# Designing a nanobody against a Cryomorphaceae GTP-binding protein

This site asks a binder to handle charged and nonpolar chemistry at close quarters. A helical stretch mixes glutamates and lysines with alanine, leucine and tyrosine, and neighboring strands and loops add basic side chains and backbone hydrogen-bonding groups. The target is a GTP-binding protein, or possibly one domain of it, from unclassified Cryomorphaceae.

Target sequence: MKNIPDNVVFDEYELKYDAFKKPYPTSLSSPNFEKPTIRKISTSAITILKTKFKEINNEYEELLANVKYNELVYNAKYNFKPIPGQRYYLYRKENYNFLSIIKPHEWNQEFIGSFTLMSNDLWQKNS

Starting nanobody: QVQLVESGGGLVQAGGSLRLSCAASGRTSSDYSVGWFRQAPGKEREIVGAINNVANSTYYADSVRGRVTISRDYAQNTVYLQMNSLKPEDTAVYYCAARTRPKVRPYLEEDEVDYWGQGTQVTVSS

Structure prediction before any mutation:
């Protein structure tokens, strides 16, 4: 059984042998043979699964944002070696971005965000 | 708690321009995605445009594309909606909305909104 339909029944792949040997239509139901009856998922269980799905989606979106941050900072212009743990500020120019220690209040540049280089070489955006 | 306050609404003649402001204040000052929504009388609220908190990417609804621009001022914690070539169909209450969770796509769904402003009336006369 390769693809699981909406109501995945445990018995579909476990009863594969019975389906091959019995000449019954695809919609035939038989009481009290090997196939167990599937109960409906409770409302509370559905709620838990939906909440977990949302949490996974949120984690995925945060990963995508972190990828974008690292693309921005690693493609930015700077002529110094960043020190892990130190905060740097990313600014936008027409054709490129650049990284600086100068805070956004100290000059008139288009500010994108502040970032810290972590020990694993990932840039983390500061709040 | 974060409070969003819209300003800049009012009465303007067709073809004119307005700039709406969305100022954020509160104990937690965070980098937000900000969306502008509008609701005309008898209609459902609709997105006008948004700017994300990842790389300041923007989204504009087709009905306003080319006529509006969203910009951000980090120092004042304010997002602007510049509207040009206004039409009577743009008459609505305009709301700013904020999402704190970062997402690369700038489009803002209503169920993602953490904070709403009170709204500001924009009226475009013929």
């Amino acid at each position: 059984m390769k693809n699981i339909p909406d109501n995945v029944v445990f018995d579909e792949y476990e009863l594969k042998y019975d389906a091959f040997k019995k000449p019954y239509p695809t919609s035939l139901s038989s009481p009290n043979f090997e196939k167990p009856t599937i109960r409906k998922i409770s409302t509370s269980a559905i709620t838990i699964l939906k909440t977990k799905f949302k949490e996974i989606n949120n984690e995925y979106e945060e990963l995508l944002a972190n990828v974008k941050y690292n693309e921005l900072v690693y493609n930015a212009k700077y002529n110094f070696k960043p020190i892990p743990g130190q905060r740097y500020y990313l600014y936008r120019k027409e054709n490129y971005n650049f990284l600086s220690i100068i805070k956004p209040h100290e000059w008139n540049q288009e500010f994108i965000g502040s970032f810290t280089l972590m020990s694993n070489d990932l840039w983390q955006k500061n709040s | 708690q974060v409070q969003l306050v819209e300003s800049g609404g009012g009465l303007v003649q067709a073809g004119g321009s307005l700039r709406l402001s969305c100022a954020a204040s509160g104990r937690t000052s965070s980098d937000y995605s900000v969306g502008w929504f509008r609701q005309a009388p008898g209609k459902e609220r609709e997105i006008v445009g948004a700017i994300n908190n990842v790389a300041n990417s923007t989204y504009y609804a087709d009905s306003v594309r080319g006529r509006v621009t969203i910009s951000r001022d980090y120092a004042q914690n304010t997002v602007y909606l510049q509207m040009n070539s206004l039409k009577p169909e743009d008459t609505a209450v305009y709301y700013c909305a904020a999402r704190t969770r970062p997402k690369v796509r700038p489009y803002l769904e209503e169920d993602e909104v953490d904070y709403w402003g009170q709204g500001t009336q924009v009226t475009v006369s013929s």

All structures and binding effects here are a prediction model's estimates, presumably sensible but never measured. Residues are numbered sequentially along each chain, not by an antibody scheme.

In the starting complex, the binder's CDR3 lies along the helix: R101 pairs with target E62 and leans on N58, K103 meets target E61, and V104 meets target L64. In CDR2, V54 rests on target K68 and Y69, while the backbones of N53 and A55 hydrogen-bond to target K125 and R92, respectively. CDR1's D31 forms a salt bridge with target K125, and framework Y74 sits against target F111.

Each round substitutes binder residues in the incumbent, the best design so far, and is judged against it.

## Round 1

T28->K + Y32->E + E112->D is predicted to strengthen binding and becomes the incumbent. In CDR1, Y32 had no lasting contact, whereas E32 forms a salt bridge with target K125 and both packs against and hydrogen-bonds to target Y69. A carboxylate suits this pairing of a cation and a hydroxyl. Position 28 stays unengaged, and CDR3's D112 only grazes target K54 and N58.

The pose shifts, and CDR2 trades its backbone bonds to target K125 and R92 for bonds to Y69 and the I112 backbone. E32 is the likeliest contributor, though it is not tested alone.

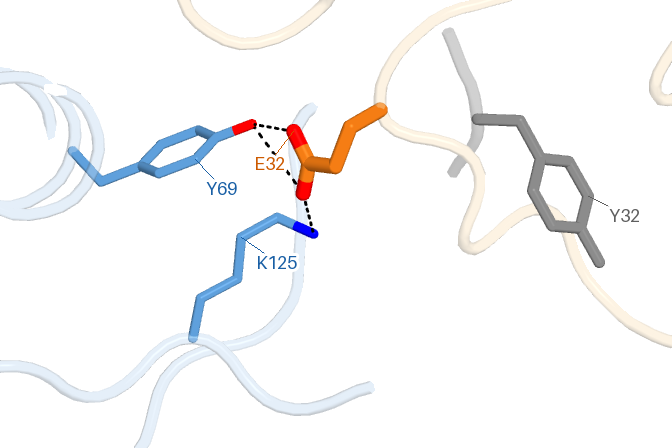
Y32->E near target Y69 and K125, with the old binder laid onto the new pose, the old side chain gray, the new one orange and target residues blue. Only one of the repeated predictions is pictured each time, with dashes for its possible hydrogen bonds; the description keeps to bonds found in a majority of the models.

## Round 2

Y107->L leaves predicted affinity essentially unchanged, so the incumbent stays. Neither side chain at this CDR3 position holds a contact with the target, which probably explains why the ring is expendable.

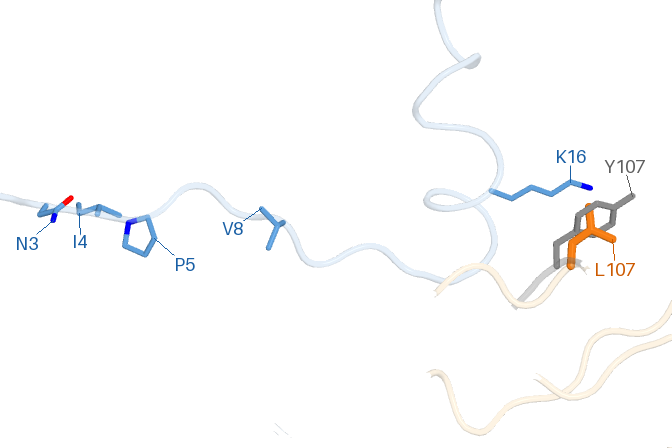
Y107->L with target N3, I4, P5, V8 and K16.

## Round 3

K28->T is computed to be neutral, and K28 is retained. Neither residue engages the target from this CDR1 position. Because this reverses one substitution from round 1, it suggests that the earlier gain comes from E32, D112 or both.

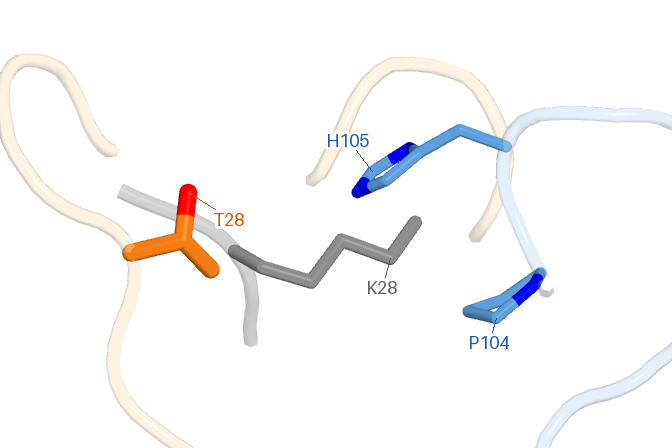
K28->T with target P104 and H105.

## Round 4

R101->Y + V104->R + P106->Y is predicted to destabilize the complex severely and is dropped. In the incumbent's CDR3, R101 pairs with target E62 and lies against N58. V104 covers target L64 and A65 while its backbone bonds to E61, and P106 is unengaged. The variant has no reliable pose, so its contacts cannot be read. Removing a salt bridge while placing a long cation on a nonpolar patch is a plausible cause.

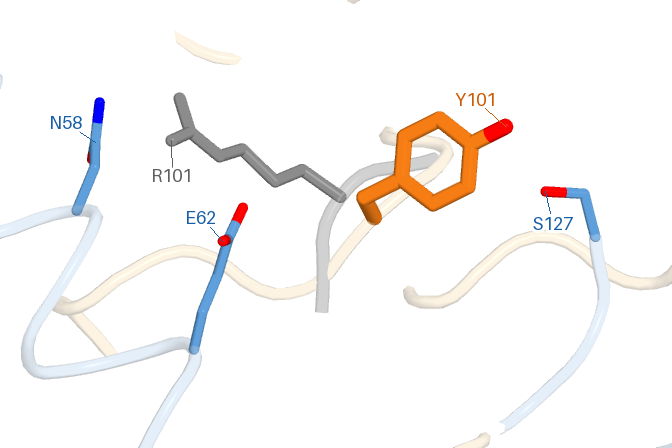
R101->Y, with the variant laid onto the earlier pose, beside target N58, E62 and S127.

## Round 5

With V104->G + D112->Y, predicted affinity is far lower, and the incumbent stands. The model cannot place this binder with confidence. Glycine has no side chain to cover target L64 and A65 and may loosen CDR3, while tyrosine replaces a small acid at the fringe of target K54 and N58. Either could contribute.

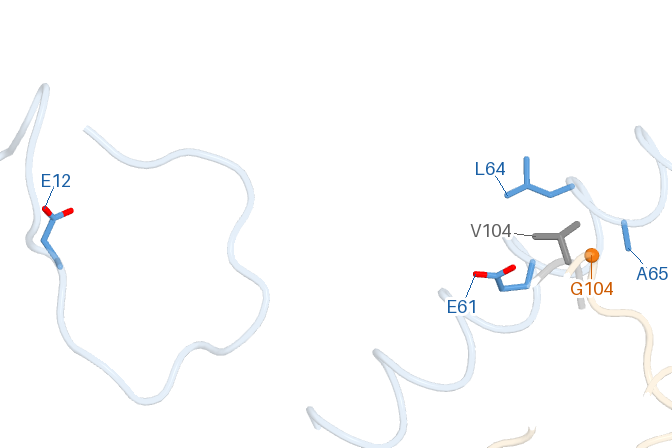
V104->G with target E12, E61, L64 and A65.

## Round 6

V104->I + E109->V is computed to be strongly unfavorable and is not kept. In CDR3, isoleucine still covers target L64 and A65 and also reaches K68, but the backbone bond to E61 disappears. Position 109 contacts nothing in either form. The pose shifts, and target Y69 loses its packing with binder E32 and its bond with binder N53. The fit at 104 may be too exact for one extra carbon, although an indirect effect of V109 remains possible.

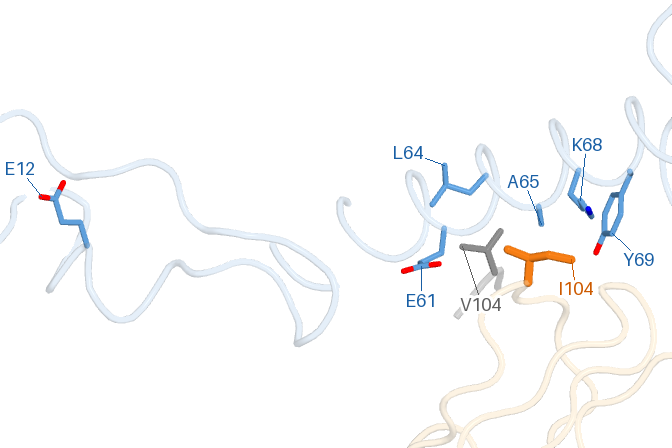
V104->I with target E12, E61, L64, A65, K68 and Y69.

## Round 7

S30->A + V54->T + Y107->E is predicted to weaken binding, so the incumbent holds. CDR2's V54 lies across target A65, K68 and Y69, with a backbone bond to Y69; threonine keeps only the Y69 packing. Exchanging a methyl for a hydroxyl probably suits this nonpolar surface poorly. CDR1's A30 gains contact with target F111, where serine merely brushed S127, and CDR3's position 107 remains free. The shifted pose also separates binder R101 from target N58.

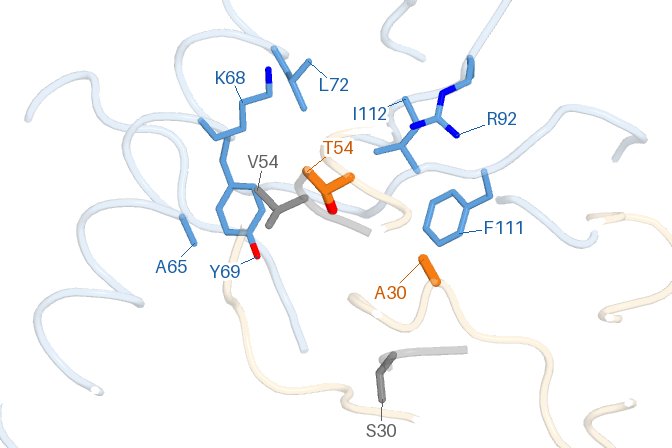
V54->T and S30->A with target A65, K68, Y69, L72, R92, F111 and I112.

## Round 8

R105->D makes no appreciable difference to predicted affinity and is not adopted. This CDR3 arginine packs against target E61 and forms a salt bridge with it, whereas aspartate hardly reaches it. Since even charge reversal is tolerated, that bridge appears to add little, perhaps because water competes well for both partners.

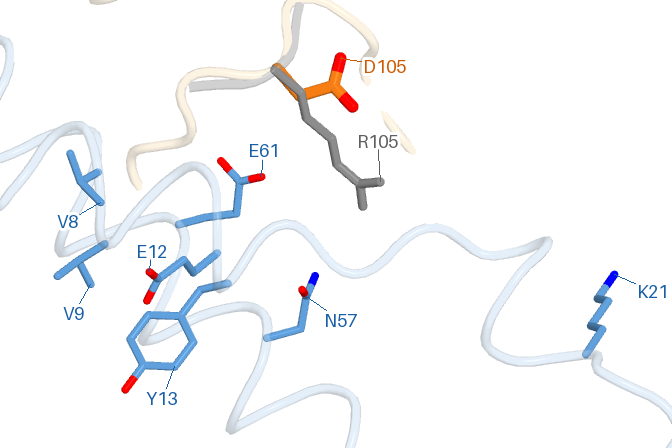
R105->D with target V8, V9, E12, Y13, K21, N57 and E61.

## Round 9

Predicted affinity is lower with V54->T + D111->L, and the pair is discarded. Threonine again gives up target A65 and K68, and its backbone now bonds to R92 instead of Y69. In CDR3, leucine removes D111's salt bridge with target K54 and adds nothing. As the pose shifts, binder E32 loses both target Y69 and K125. Two setbacks with T54 cast suspicion on it, but neither isolates it.

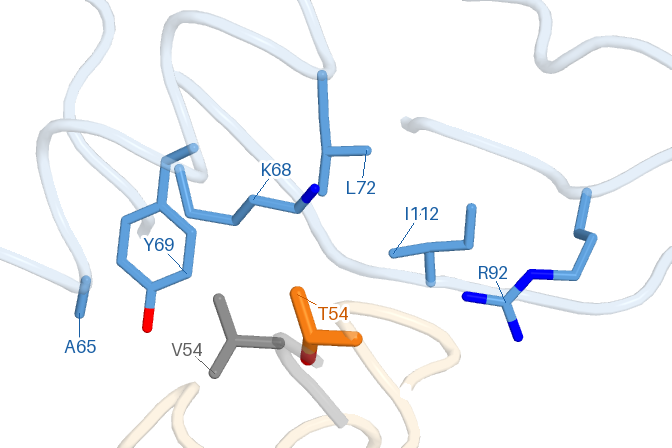
V54->T with target A65, K68, Y69, L72, R92 and I112.

## Round 10

N53->D + V104->T + E109->L is predicted to weaken binding drastically and goes no further. No dependable pose emerges. CDR2's N53 bonds to target Y69 and the I112 backbone, and aspartate cannot donate hydrogen bonds as its amide does. In CDR3, threonine brings a hydroxyl to the position facing target L64 and A65, while E109 has no contact to lose. Every replacement of V104 has accompanied a large predicted loss, though always alongside other substitutions.

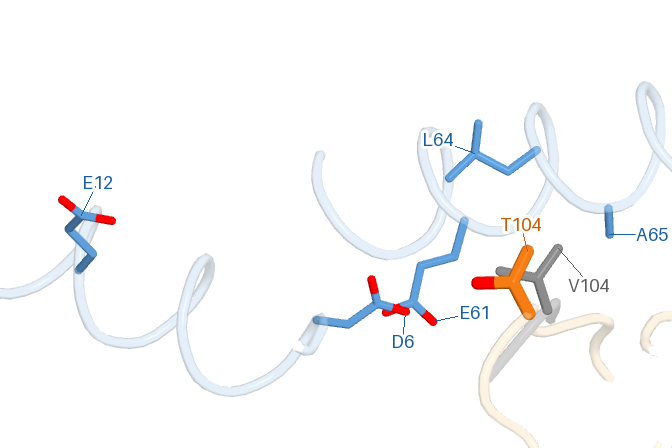
V104->T with target D6, E12, E61, L64 and A65.

## Round 11

N52->W + R105->F is predicted to stabilize the complex, and this design takes over as incumbent. CDR2's N52 was unengaged, but tryptophan spreads over target A65, K68 and Y69. Its broad ring suits a surface made of a methyl group, a lysine's hydrocarbon stem and an aromatic ring. CDR3's F105 only skims target E61, giving up the bridge that seemed dispensable in round 8.

The pose shifts: binder E32 and N53 let go of target Y69, the backbones of binder N53 and V54 bond to target R92, and binder R99 bonds to target N58. The contacts point to W52 as the main contributor, without separating it from F105.

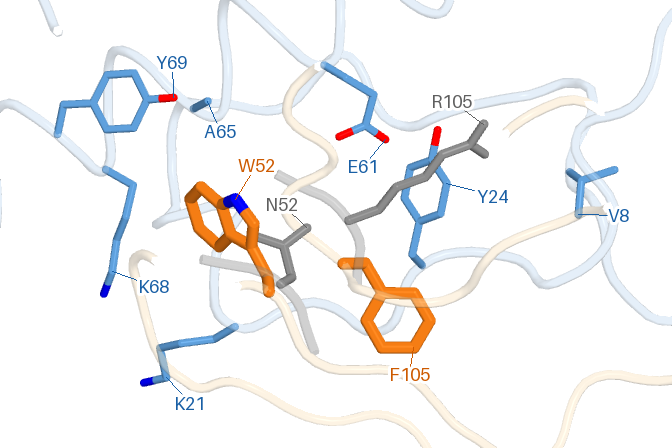
R105->F and N52->W with target V8, K21, Y24, E61, A65, K68 and Y69.

## Round 12

S29->G + R101->K + F105->Y is computed to be unfavorable, leaving the incumbent in place. CDR3's R101 now bridges both target E55 and E62 and packs against N58. Lysine keeps the charge but loses both bridges and scarcely meets N58, suggesting that arginine's reach and forked tip matter. Position 29 in CDR1 is unengaged either way, and Y105 loses only a marginal contact with target E61.

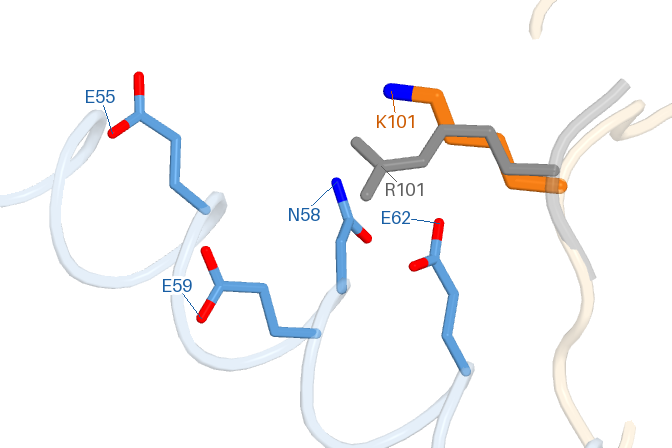
R101->K with target E55, N58, E59 and E62.

## Round 13

Predicted affinity is higher with N53->W, which is carried forward. This CDR2 position keeps its backbone bond to target R92, but the ring gains no steady contact, so its own interactions do not explain the result. The benefit may be indirect. Binder E32 regains its bond to target Y69 and packs against K125. Framework R72 is no longer close to the like charge of target R92 and bonds to the F111 backbone. These changes seem to outweigh the loss of binder Y74's contact with target E110 and binder D111's backbone bond to target K54.

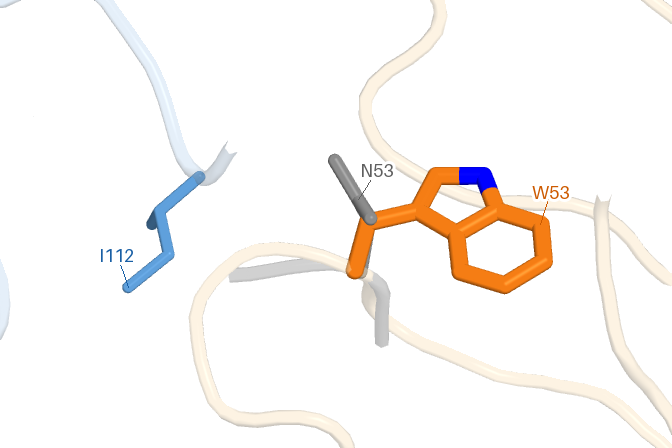
N53->W with target I112.

## Round 14

R99->T + P102->I is predicted to destabilize the complex and is set aside. In CDR3, threonine relieves R99's proximity to the like-charged target K54 but forfeits its hydrogen bond to N58. Proline lies against target E62 and A65, whereas isoleucine retains only A65. The pose shifts, and binder R101 loses its bridge to target E62. New polar contacts from binder K103 and F105's backbone to target E61 apparently fail to compensate.

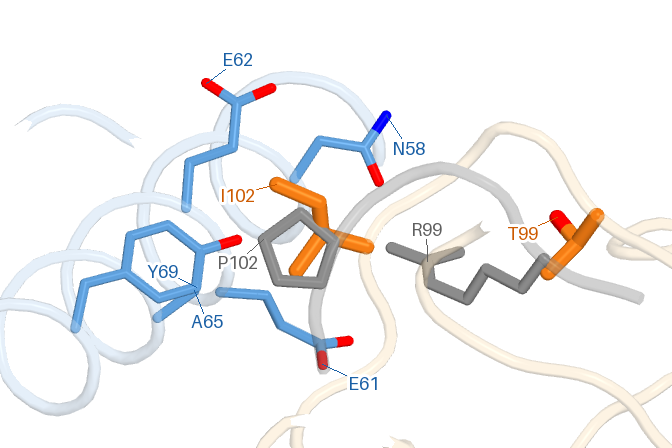
P102->I and R99->T with target N58, E61, E62, A65 and Y69.

## Round 15

With E32->W + P102->H, predicted affinity is much lower, and the incumbent remains. Tryptophan in CDR1 replaces none of glutamate's interactions with target Y69 and K125, recalling the unengaged tyrosine originally there. In CDR3, histidine sits against target Y69 rather than E62 and A65. The binder adopts a different pose altogether, plausibly because two anchors are lost together.

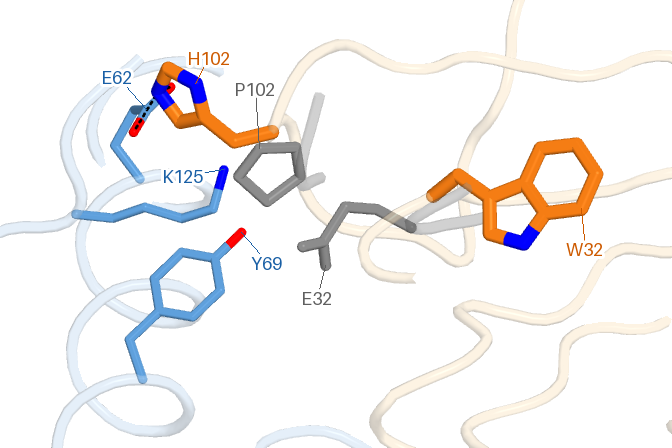
P102->H and E32->W, with the old binder laid onto the new pose, beside target E62, Y69 and K125.

## Round 16

N56->L + P102->I is computed to be highly unfavorable and is rejected. CDR2's leucine still lies against target R92 but cannot accept the hydrogen bond that asparagine did. CDR3's I102 again keeps target A65 and loses E62, and the shifted pose detaches binder E32 from target Y69 and K125. Proline may hold CDR3 in a useful shape, an inference consistent with all its replacements, although none is tested alone.

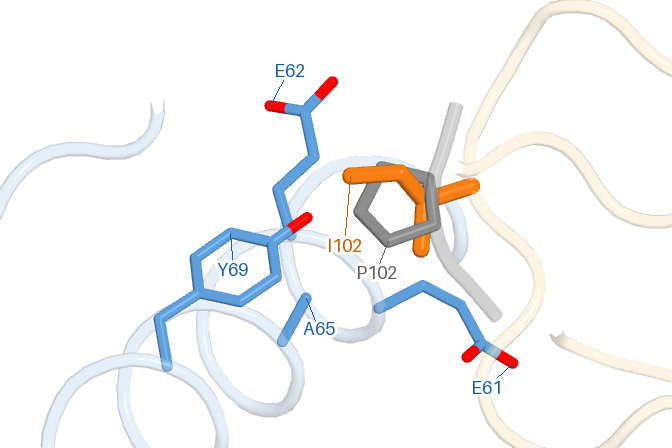
P102->I with target E61, E62, A65 and Y69.

## Round 17

R99->F is predicted to weaken binding sharply, and the incumbent is kept. Like threonine before it, phenylalanine makes no lasting contact from this CDR3 position and loses the bond to target N58. The pose shifts, and binder W53 gains target E110 and the F111 backbone, but binder N56, R72 and Y74 lose contacts with target R92, F111 and P104, respectively. This single substitution suggests that R99 helps seat the whole binder, despite the nearby charge of target K54.

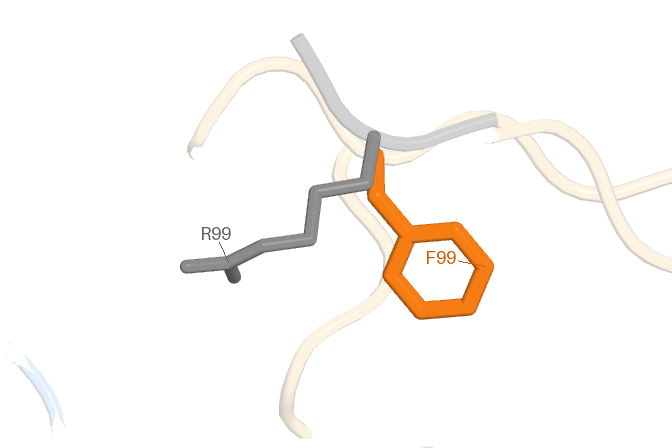
R99->F, with the old binder laid onto the new pose and no target residue close enough to draw.

## What the predictions favor

The best design comes from round 13 and carries T28->K + Y32->E + N52->W + N53->W + R105->F + E112->D. Its predicted affinity is far higher than that of the starting nanobody, and its interface is modelled with confidence.

Final nanobody: QVQLVESGGGLVQAGGSLRLSCAASGRKSSDESVGWFRQAPGKEREIVGAIWWVANSTYYADSVRGRVTISRDYAQNTVYLQMNSLKPEDTAVYYCAARTRPKVFPYLEEDDVDYWGQGTQVTVSS

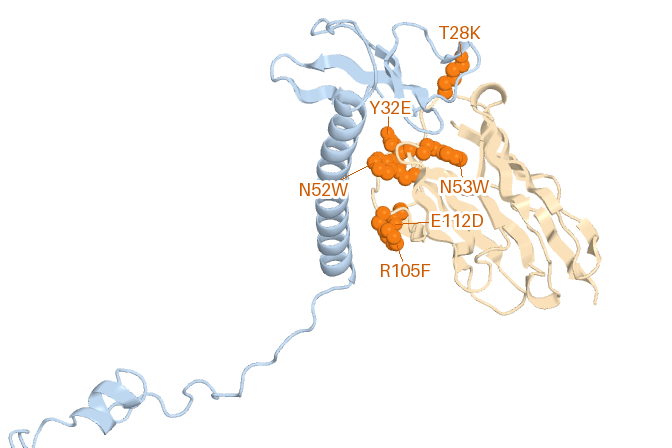
The final complex, with the target pale blue, the binder pale orange and side chains that differ from the start as orange spheres.

Along the target's L64, A65, K68 and Y69, the predictions favor closely fitted nonpolar side chains: a broad aromatic at binder 52, proline at 102 and valine at 104. Valine also appears preferable at 54, which finishes against target Y69 and K125. Most of this evidence comes from combined substitutions.

Around that patch, they favor specific polar partners. Binder E32 serves target Y69 and K125, R101 spans target E55 and E62, R99 bonds to target N58, and D111 and D112 pair with target K54. Target R92 takes hydrogen bonds from binder N56 and the backbone at 53 and 54, while framework R72 and Y74 hold target F111. Tryptophan is favored at 53, apparently indirectly.

The changes to avoid are those that trade these polar partners for hydrophobic bulk, shorten R101 to lysine, add a hydroxyl at 54, or disturb P102 and V104. Binder positions 28, 105 and 107 each tolerate a substitution with no clear predicted cost and look like the freest places to vary.